Scientist: The surface this binder covers, on a bacterial [Fe-S]-binding protein, is mostly helical, with a hydrophobic stretch bordered by lysines and arginines. The binder has 72 residues.

Target: MKVSTKVRYATSAILDIALFGQEKAVSISIISRRQKISKDYLEQLFRKLKIAQIITSQKGVYGGYKLNRKPEDITLKNIFEAVGEPTKPVFCLTDITACQNAKSCLTRTFWQELEQSINKFLQEKTIAELMIR

Starting binder: GDAEVAAVEEAVAFRAAQRELNRSIDLELLAFQVSFGVYNARQAREGVRELDEEDRAEEEADRRELRRARAQ

Modelled complex:
């Protein structure tokens, strides 16, 4: 499993807002230029991040985006969920009904252990921790 | 002006830190998959090589951007 473009761009944008938007909201155009992510793609990601209450928008000419949670309260797990990125290493862990033999699958316990390890890692990585680097 | 150069320097530094973060996350996910037998040793080496190639290309592009900004 590799971190998708969706998650990478969302994390980069949230870090941008966390670092550059402490006093004033950060415009999406500035984030787009600084991160080299298209404005249209950022708008799609920001809709999802707003629904998840990770960021909030301010309207007007000098509007933009600010964090809606403290950086220490935003985990990589939160970002994965907000943008709809699965954290399960195989499809049948995502939906037990997608695998007709899920209960009899000899490797299911093994994949569940992998999923737990990945989720623990993602829950331990916060935006606050990443800002310190 | 000096302000524009400083902004480019800041953006490049931020993207470099983000690449290091993304690499560490990807390496940890790769290590989980290797330890569980999903990937063999060859697949693991190819995965690392792909990460290195991507990082190298982005680093080169950032160096070019810095040179252009400082030349103005």
């Amino acid at each position: 499993m590799k971190v998708s473009t969706k998650v990478r761009y969302a994390t980069s944008a949230i870090l941008d807002i966390a670092l550059f938007g402490q006093e004033k909201a950060v415009s999406i155009s500035i984030i787009s230029r600084r991160q080299k992510i298209s404005k249209d793609y950022l708008e799609q990601l920001f809709r999802k991040l707003k629904i998840a209450q990770i960021i909030t928008s301010q309207k007007g000419v000098y509007g933009g985006y600010k964090l809606n949670r403290k950086p220490e309260d935003i985990t990589l797990k939160n970002i994965f969920e907000a943008v709809g990125e699965p954290t399960k290493p195989v499809f049948c862990l995502t939906d037990i009904t997608a695998c007709q033999n899920a209960k009899s699958c000899l490797t299911r316990t093994f994949w569940q252990e992998l999923e737990q390890s990945i989720n623990k890692f993602l829950q331990e990585k916060t935006i606050a921790e990443l800002m310190i680097r | 002006g000096d302000a524009e150069v400083a902004a480019v320097e800041e953006a490049v530094a931020f993207r470099a830190a983000q690449r290091e973060l993304n690499r560490s996350i990807d390496l940890e996910l790769l290590a989980f998959q290797v330890s569980f037998g999903v990937y063999n040793a060859r697949q693991a080496r190819e995965g690392v090589r792909e990460l290195d190639e991507e990082d190298r290309a982005e680093e080169e592009a950032d160096r070019r951007e810095l040179r252009r900004a400082r030349a103005q």

Colleague: The binder's first helix lies along that surface, while its second supplies salt bridges. Every structure here is predicted, and every binding outcome is computed from those models rather than measured.

Scientist: Does binding get worse or better with F to I at binder position 32?

Colleague: Far better, the prediction says. F32 sits against target L114, S117, I118 and F121, whereas I32 keeps only S117 and F121. The smaller side chain may let the helix settle, since binder L29 now reaches target F121, F36 reaches target S117, and Q18 hydrogen-bonds to target S12. This design becomes the current lead.

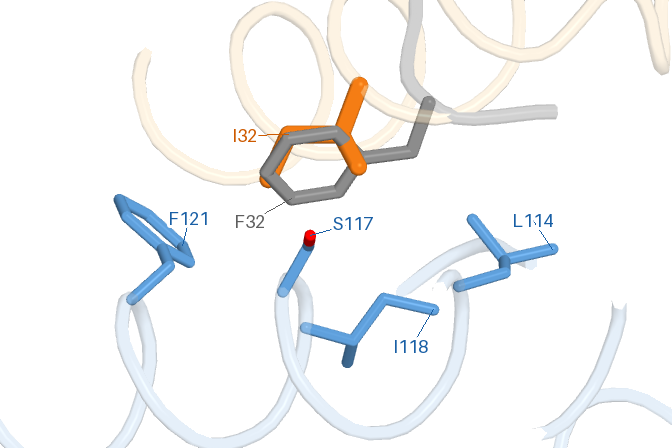
F to I at position 32, with the old side chain gray, the new one orange, and target L114, S117, I118 and F121 blue. The close-ups each come from a single predicted structure, whose polar contacts are dashed; the description keeps to bonds found in a majority of the models.

Scientist: Does L to W at position 21 favour binding or disfavour it?

Colleague: Neither, in the model. Tryptophan keeps leucine's contact with target L130 and adds T11 and L76, but the extra packing brings no evident benefit. The current lead stays.

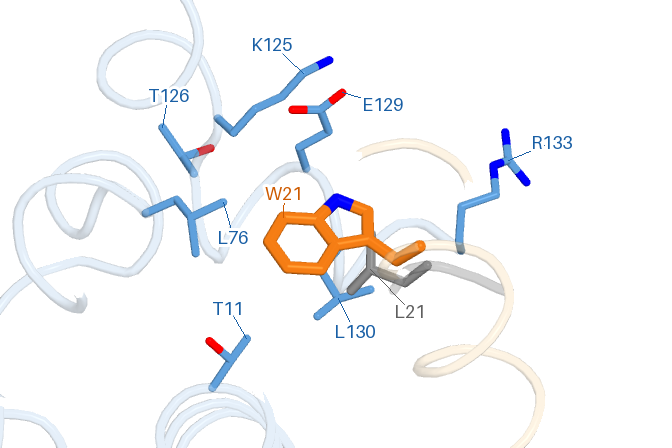
L to W at position 21, near target T11, L76 and L130.

Scientist: Characterise the effect of R to E at position 15, S to N at 24 and Q to M at 33.

Colleague: Very unfavourable: predicted binding suffers greatly. In the current lead, R15 and Q33 hydrogen-bond to the target backbone at R34 and M1 respectively, and S24 grazes target R133. The variant cannot be placed reliably. Losing those bonds may matter, but no single edit can be blamed, and none is kept.

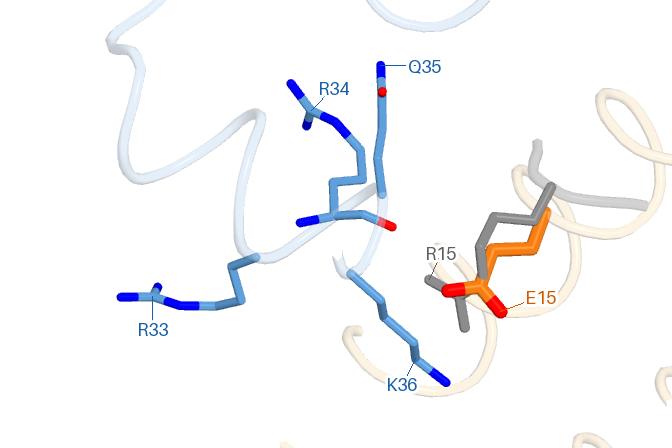
R to E at position 15, near target R34, Q35 and K36.

Scientist: Does E to R at position 20 reduce affinity?

Colleague: No, predicted affinity stays about as it is. E20 only brushes target R133, and arginine finds no lasting partner, so this position seems peripheral. The current lead keeps glutamate.

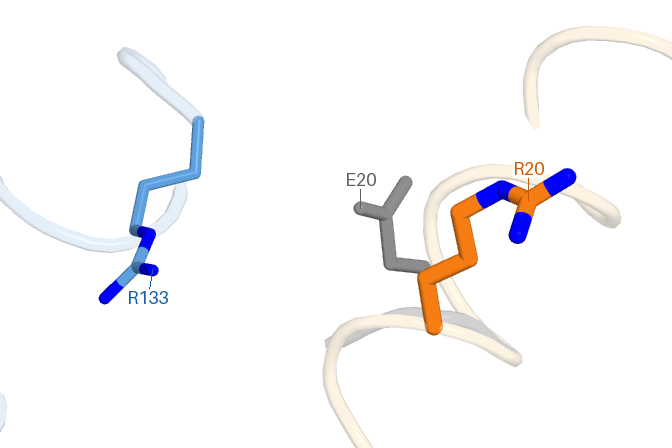
E to R at position 20, near target R133.

Scientist: Can I order F to K at position 36 without worrying about losing binding?

Colleague: No, binding is expected to drop. The ring lies against target F110, E113, L114 and S117, while lysine retains only L114. A flexible, charged chain probably covers this partly hydrophobic patch poorly. F36 stays.

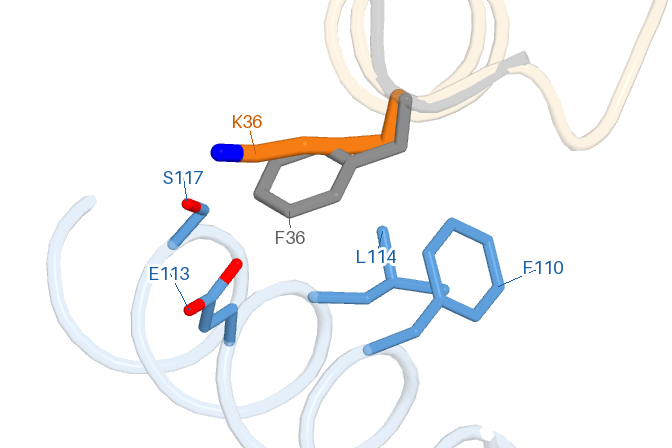
F to K at position 36, beside target F110, E113, L114 and S117.

Scientist: Is binding worse or better with F to H at position 36?

Colleague: Most likely neither, by the prediction. Histidine keeps target E113, L114 and S117 and adds a hydrogen bond to the serine, though it loses F110, and binder V38 leaves target W111. A flat ring with a polar bond may compensate where lysine cannot. The current lead is unchanged.

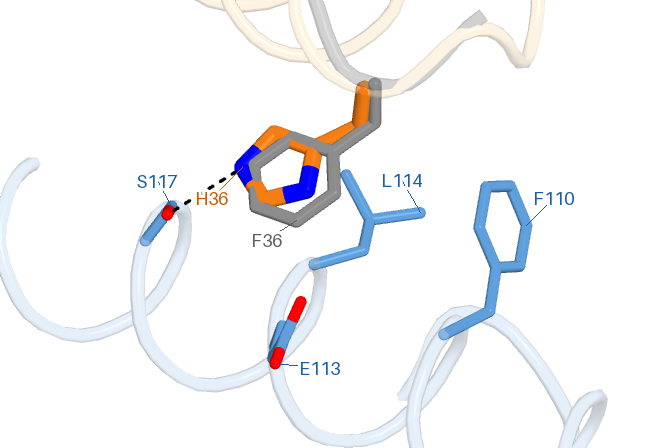
F to H at position 36, beside target F110, E113, L114 and S117.

Scientist: Do Q to F at position 18, V to L at 38 and E to Q at 65 favour binding or disfavour it?

Colleague: They strongly disfavour it in the model, and the binder shifts. Residue 18 trades hydrogen bonds with target S12 for packing against L114 and S117, in another part of the site. Residue 38 leaves target F110 and W111, and residue 65 loses its salt bridge to target K36. The edits' separate effects are unknown, and all are set aside.

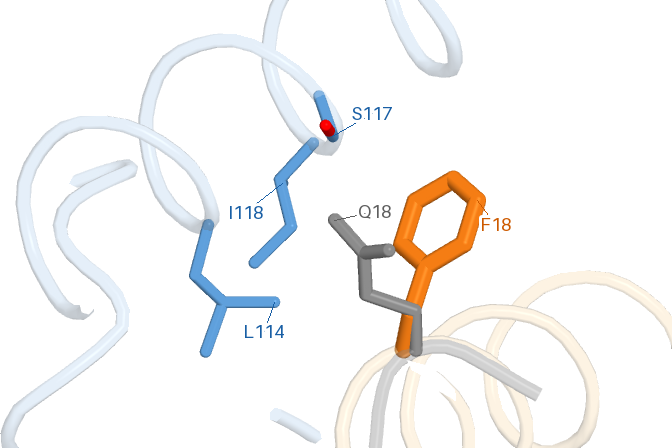
Q to F at position 18, with the old binder laid onto the new pose, near target L114, S117 and I118.

Scientist: How would you characterise D to N at position 26?

Colleague: Favourable: predicted binding improves. Both residues hydrogen-bond to the backbone of target V3, but asparagine rests against V3 instead of K2. A neutral amide may suit that nonpolar neighbour better than a charge does. Binder Y39 also gains a bond to the backbone of target M1, while V38 loses target F110. This is now the current lead.

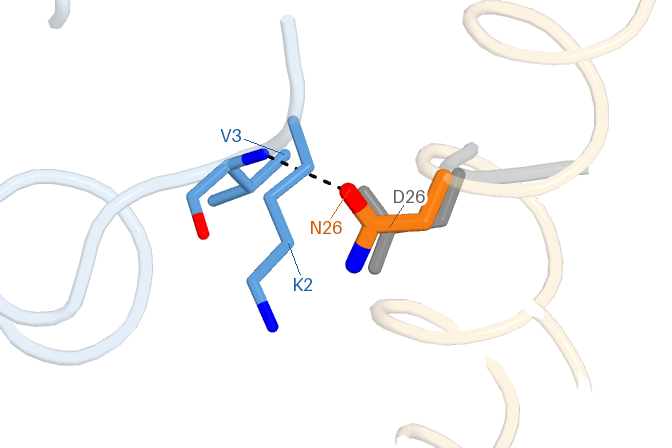
D to N at position 26, beside target K2 and V3.

Scientist: Does Q to F at position 33 reduce affinity?

Colleague: Yes, predicted affinity falls sharply. Glutamine touches target M1 and hydrogen-bonds to its backbone, which a phenylalanine side chain cannot do. The variant has no dependable placement, so the cause remains uncertain. Q33 stays.

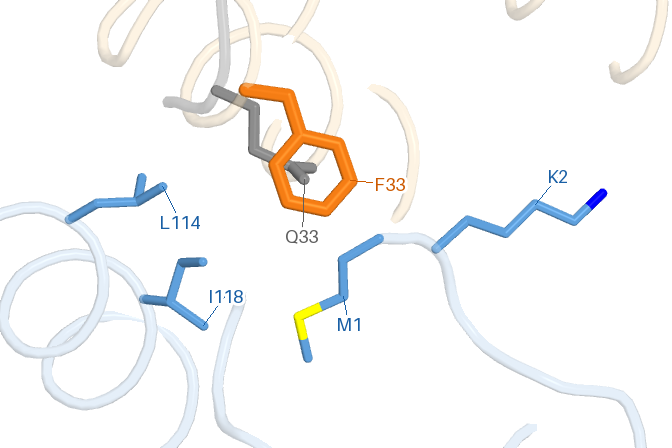
Q to F at position 33, with the variant laid onto the earlier pose, near target M1, K2, L114 and I118.

Scientist: Can I order E to Q at position 54 without losing binding?

Colleague: Yes, binding is expected to hold steady. The salt bridge to target K2 goes, and glutamine merely skims target R8, which suggests the bridge contributes little. The current lead keeps E54.

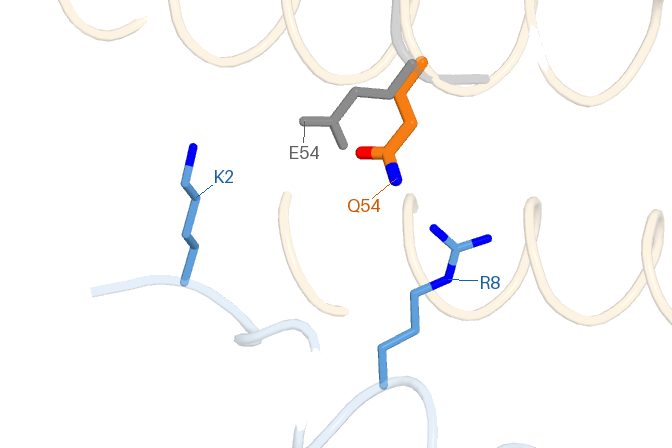
E to Q at position 54, near target K2 and R8.

Scientist: Does binding get worse or better with Q to Y at position 33?

Colleague: Most likely neither, as modelled. Tyrosine loses the backbone bond but lies against target M1, L114 and I118, and binder E28 gains a salt bridge to target K125. The bond therefore seems replaceable, though the contacts don't explain why tyrosine fares so differently from phenylalanine. The edit is not carried forward.

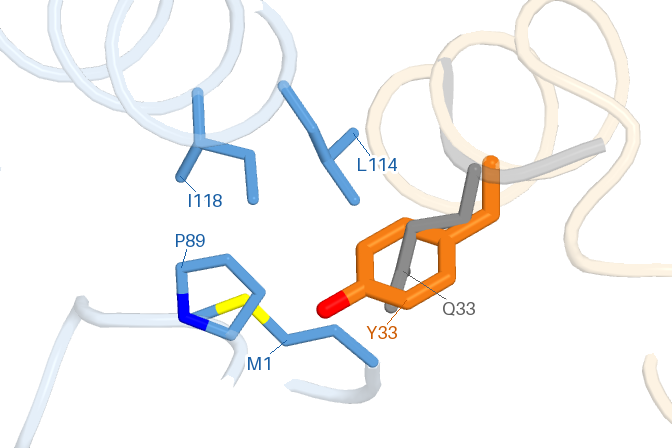
Q to Y at position 33, near target M1, L114 and I118.

Scientist: Do L to I at position 21, G to F at 47 and L to H at 51 favour binding?

Colleague: They do, according to the prediction. I21 keeps target L130, F47 meets target K2 where glycine had no stable contact, and residue 51 stays unengaged. Binder Q18 gains target L15, while Y39 loses its bond to target M1. A ring against lysine's hydrocarbon stem could help, but no design isolates it. All three edits join the current lead.

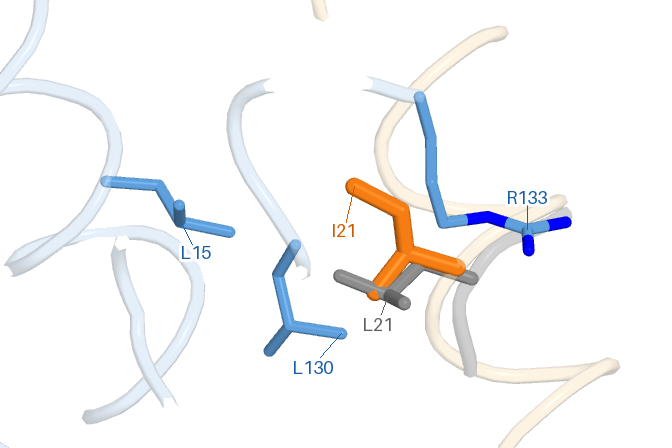
L to I at position 21, near target L15, L130 and R133.

Scientist: Characterise A to E at position 11, N to Q at 22 and V to W at 38.

Colleague: Unfavourable: computed binding suffers. Each keeps its old contact and adds more: E11 a salt bridge to target R33, Q22 a bond to the backbone of target R8, and W38 packing with target V90 and L114. However, binder E10, F14 and I25 lose target F20, L15 and V3 respectively. The added bulk may unseat the helix, though no one edit is implicated. The current lead stays.

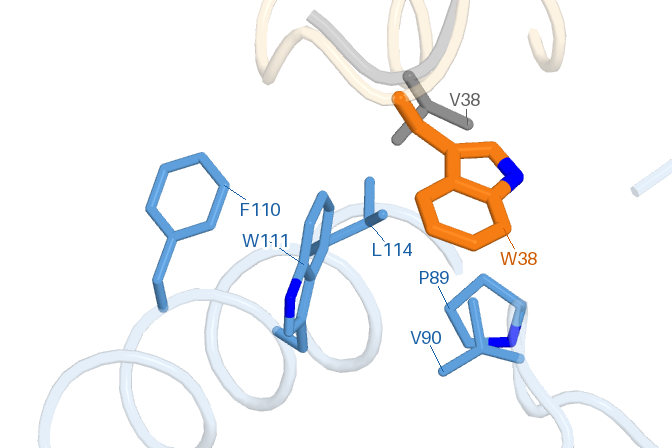
V to W at position 38, near target V90, W111 and L114.

Scientist: Do Q to N at position 18, E to K at 28 and D to N at 55 reduce affinity?

Colleague: No, modelled affinity is much the same. Residue 18 leaves target S12 and L15 to hydrogen-bond with target Q35. Residue 28 touches target F121 with either charge, and residue 55 has no regular partner in either form. None is kept.

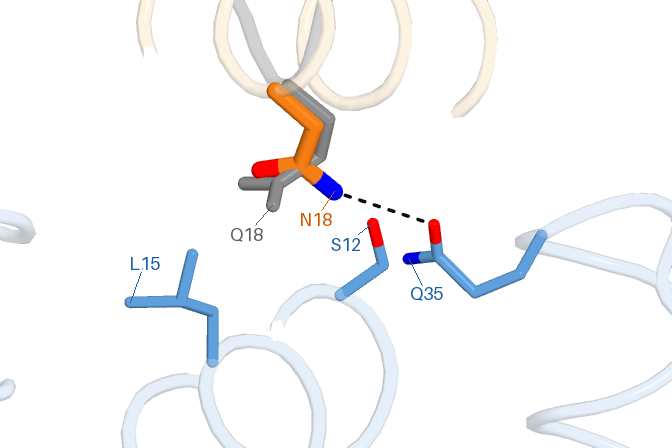
Q to N at position 18, near target S12, L15 and Q35.

Scientist: Can I safely order Q to N at position 18 alone?

Colleague: Yes, binding is predicted to hold. The shorter amide again switches its hydrogen bond from target S12 to Q35, apparently an even trade. The current lead keeps Q18.

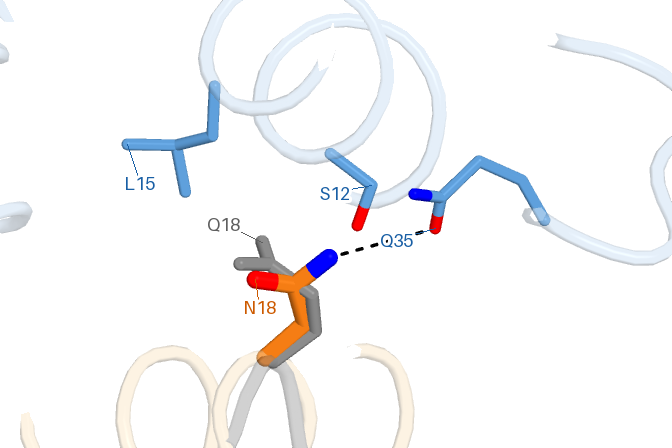
Q to N at position 18 alone, near target S12, L15 and Q35.

Scientist: Is binding worse or better with I to L at position 25?

Colleague: Probably neither, in the model. Leucine keeps target L76, F121 and L130 and exchanges V3 for K125. Binder I32 loses some packing and E54 its salt bridge, yet either hydrophobic shape seems to serve. I25 stays.

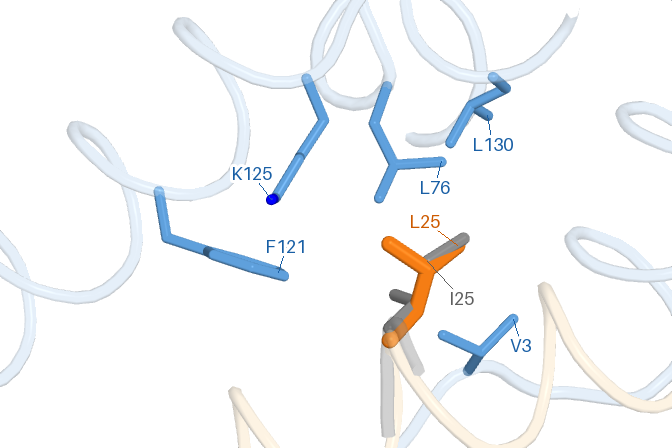
I to L at position 25, among target V3, L76, F121, K125 and L130.

Scientist: Do E to D at position 10, F to I at 36 and E to D at 58 favour binding or disfavour it?

Colleague: They are predicted to disfavour it. Binder residue 10 loses target F20, and 58 loses its salt bridge to target R8. I36 keeps target F110 and L114 but gives up E113 and S117. Shorter reach may be the common problem, though the edits cannot be separated. None is kept.

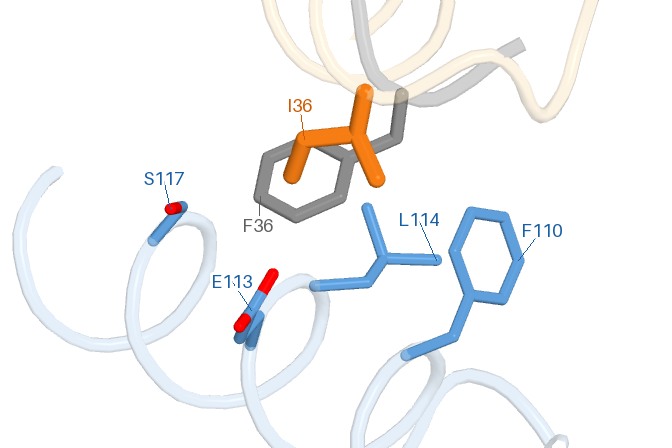
F to I at position 36, beside target F110, E113, L114 and S117.

Scientist: Which design ranks best overall?

Colleague: The current lead, carrying I21, N26, I32, F47 and H51. Its predicted binding is far better than the starting binder's, and its interface is modelled with confidence.

Its sequence is: GDAEVAAVEEAVAFRAAQREINRSINLELLAIQVSFGVYNARQAREFVREHDEEDRAEEEADRRELRRARAQ

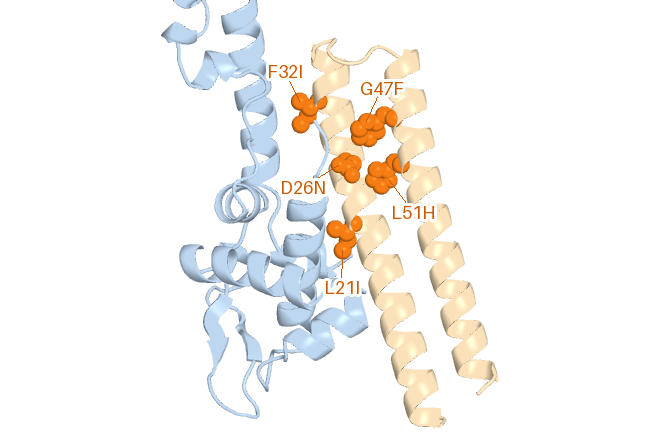
The whole final complex, with the target pale blue, the binder pale orange, and side chains that differ from the start as orange spheres.

Scientist: What does this target want from a binder?

Colleague: The predictions favour a first helix with a closely fitting hydrophobic face. That means isoleucine over phenylalanine at binder position 32, isoleucine or leucine at 25 against target L76, F121 and L130, and a ring at 36, either phenylalanine or histidine. Binder F14 and L29 also pack into the interface, though neither is varied.

Neutral amides suit the polar contacts: asparagine at binder position 26 for the backbone of target V3, glutamine or asparagine at 18, and glutamine at 33, where tyrosine is also tolerated. Binder I21, F47 and H51 are supported only as a set, and the charges at 20 and 54 seem to matter little.

The models argue against lysine at 36 and phenylalanine at 33. They also suggest caution in replacing binder R15 or making 18 aromatic, although that evidence comes from combined edits. Extra contacts from larger side chains do not guarantee better predicted binding, so check what the rest of the helix gives up.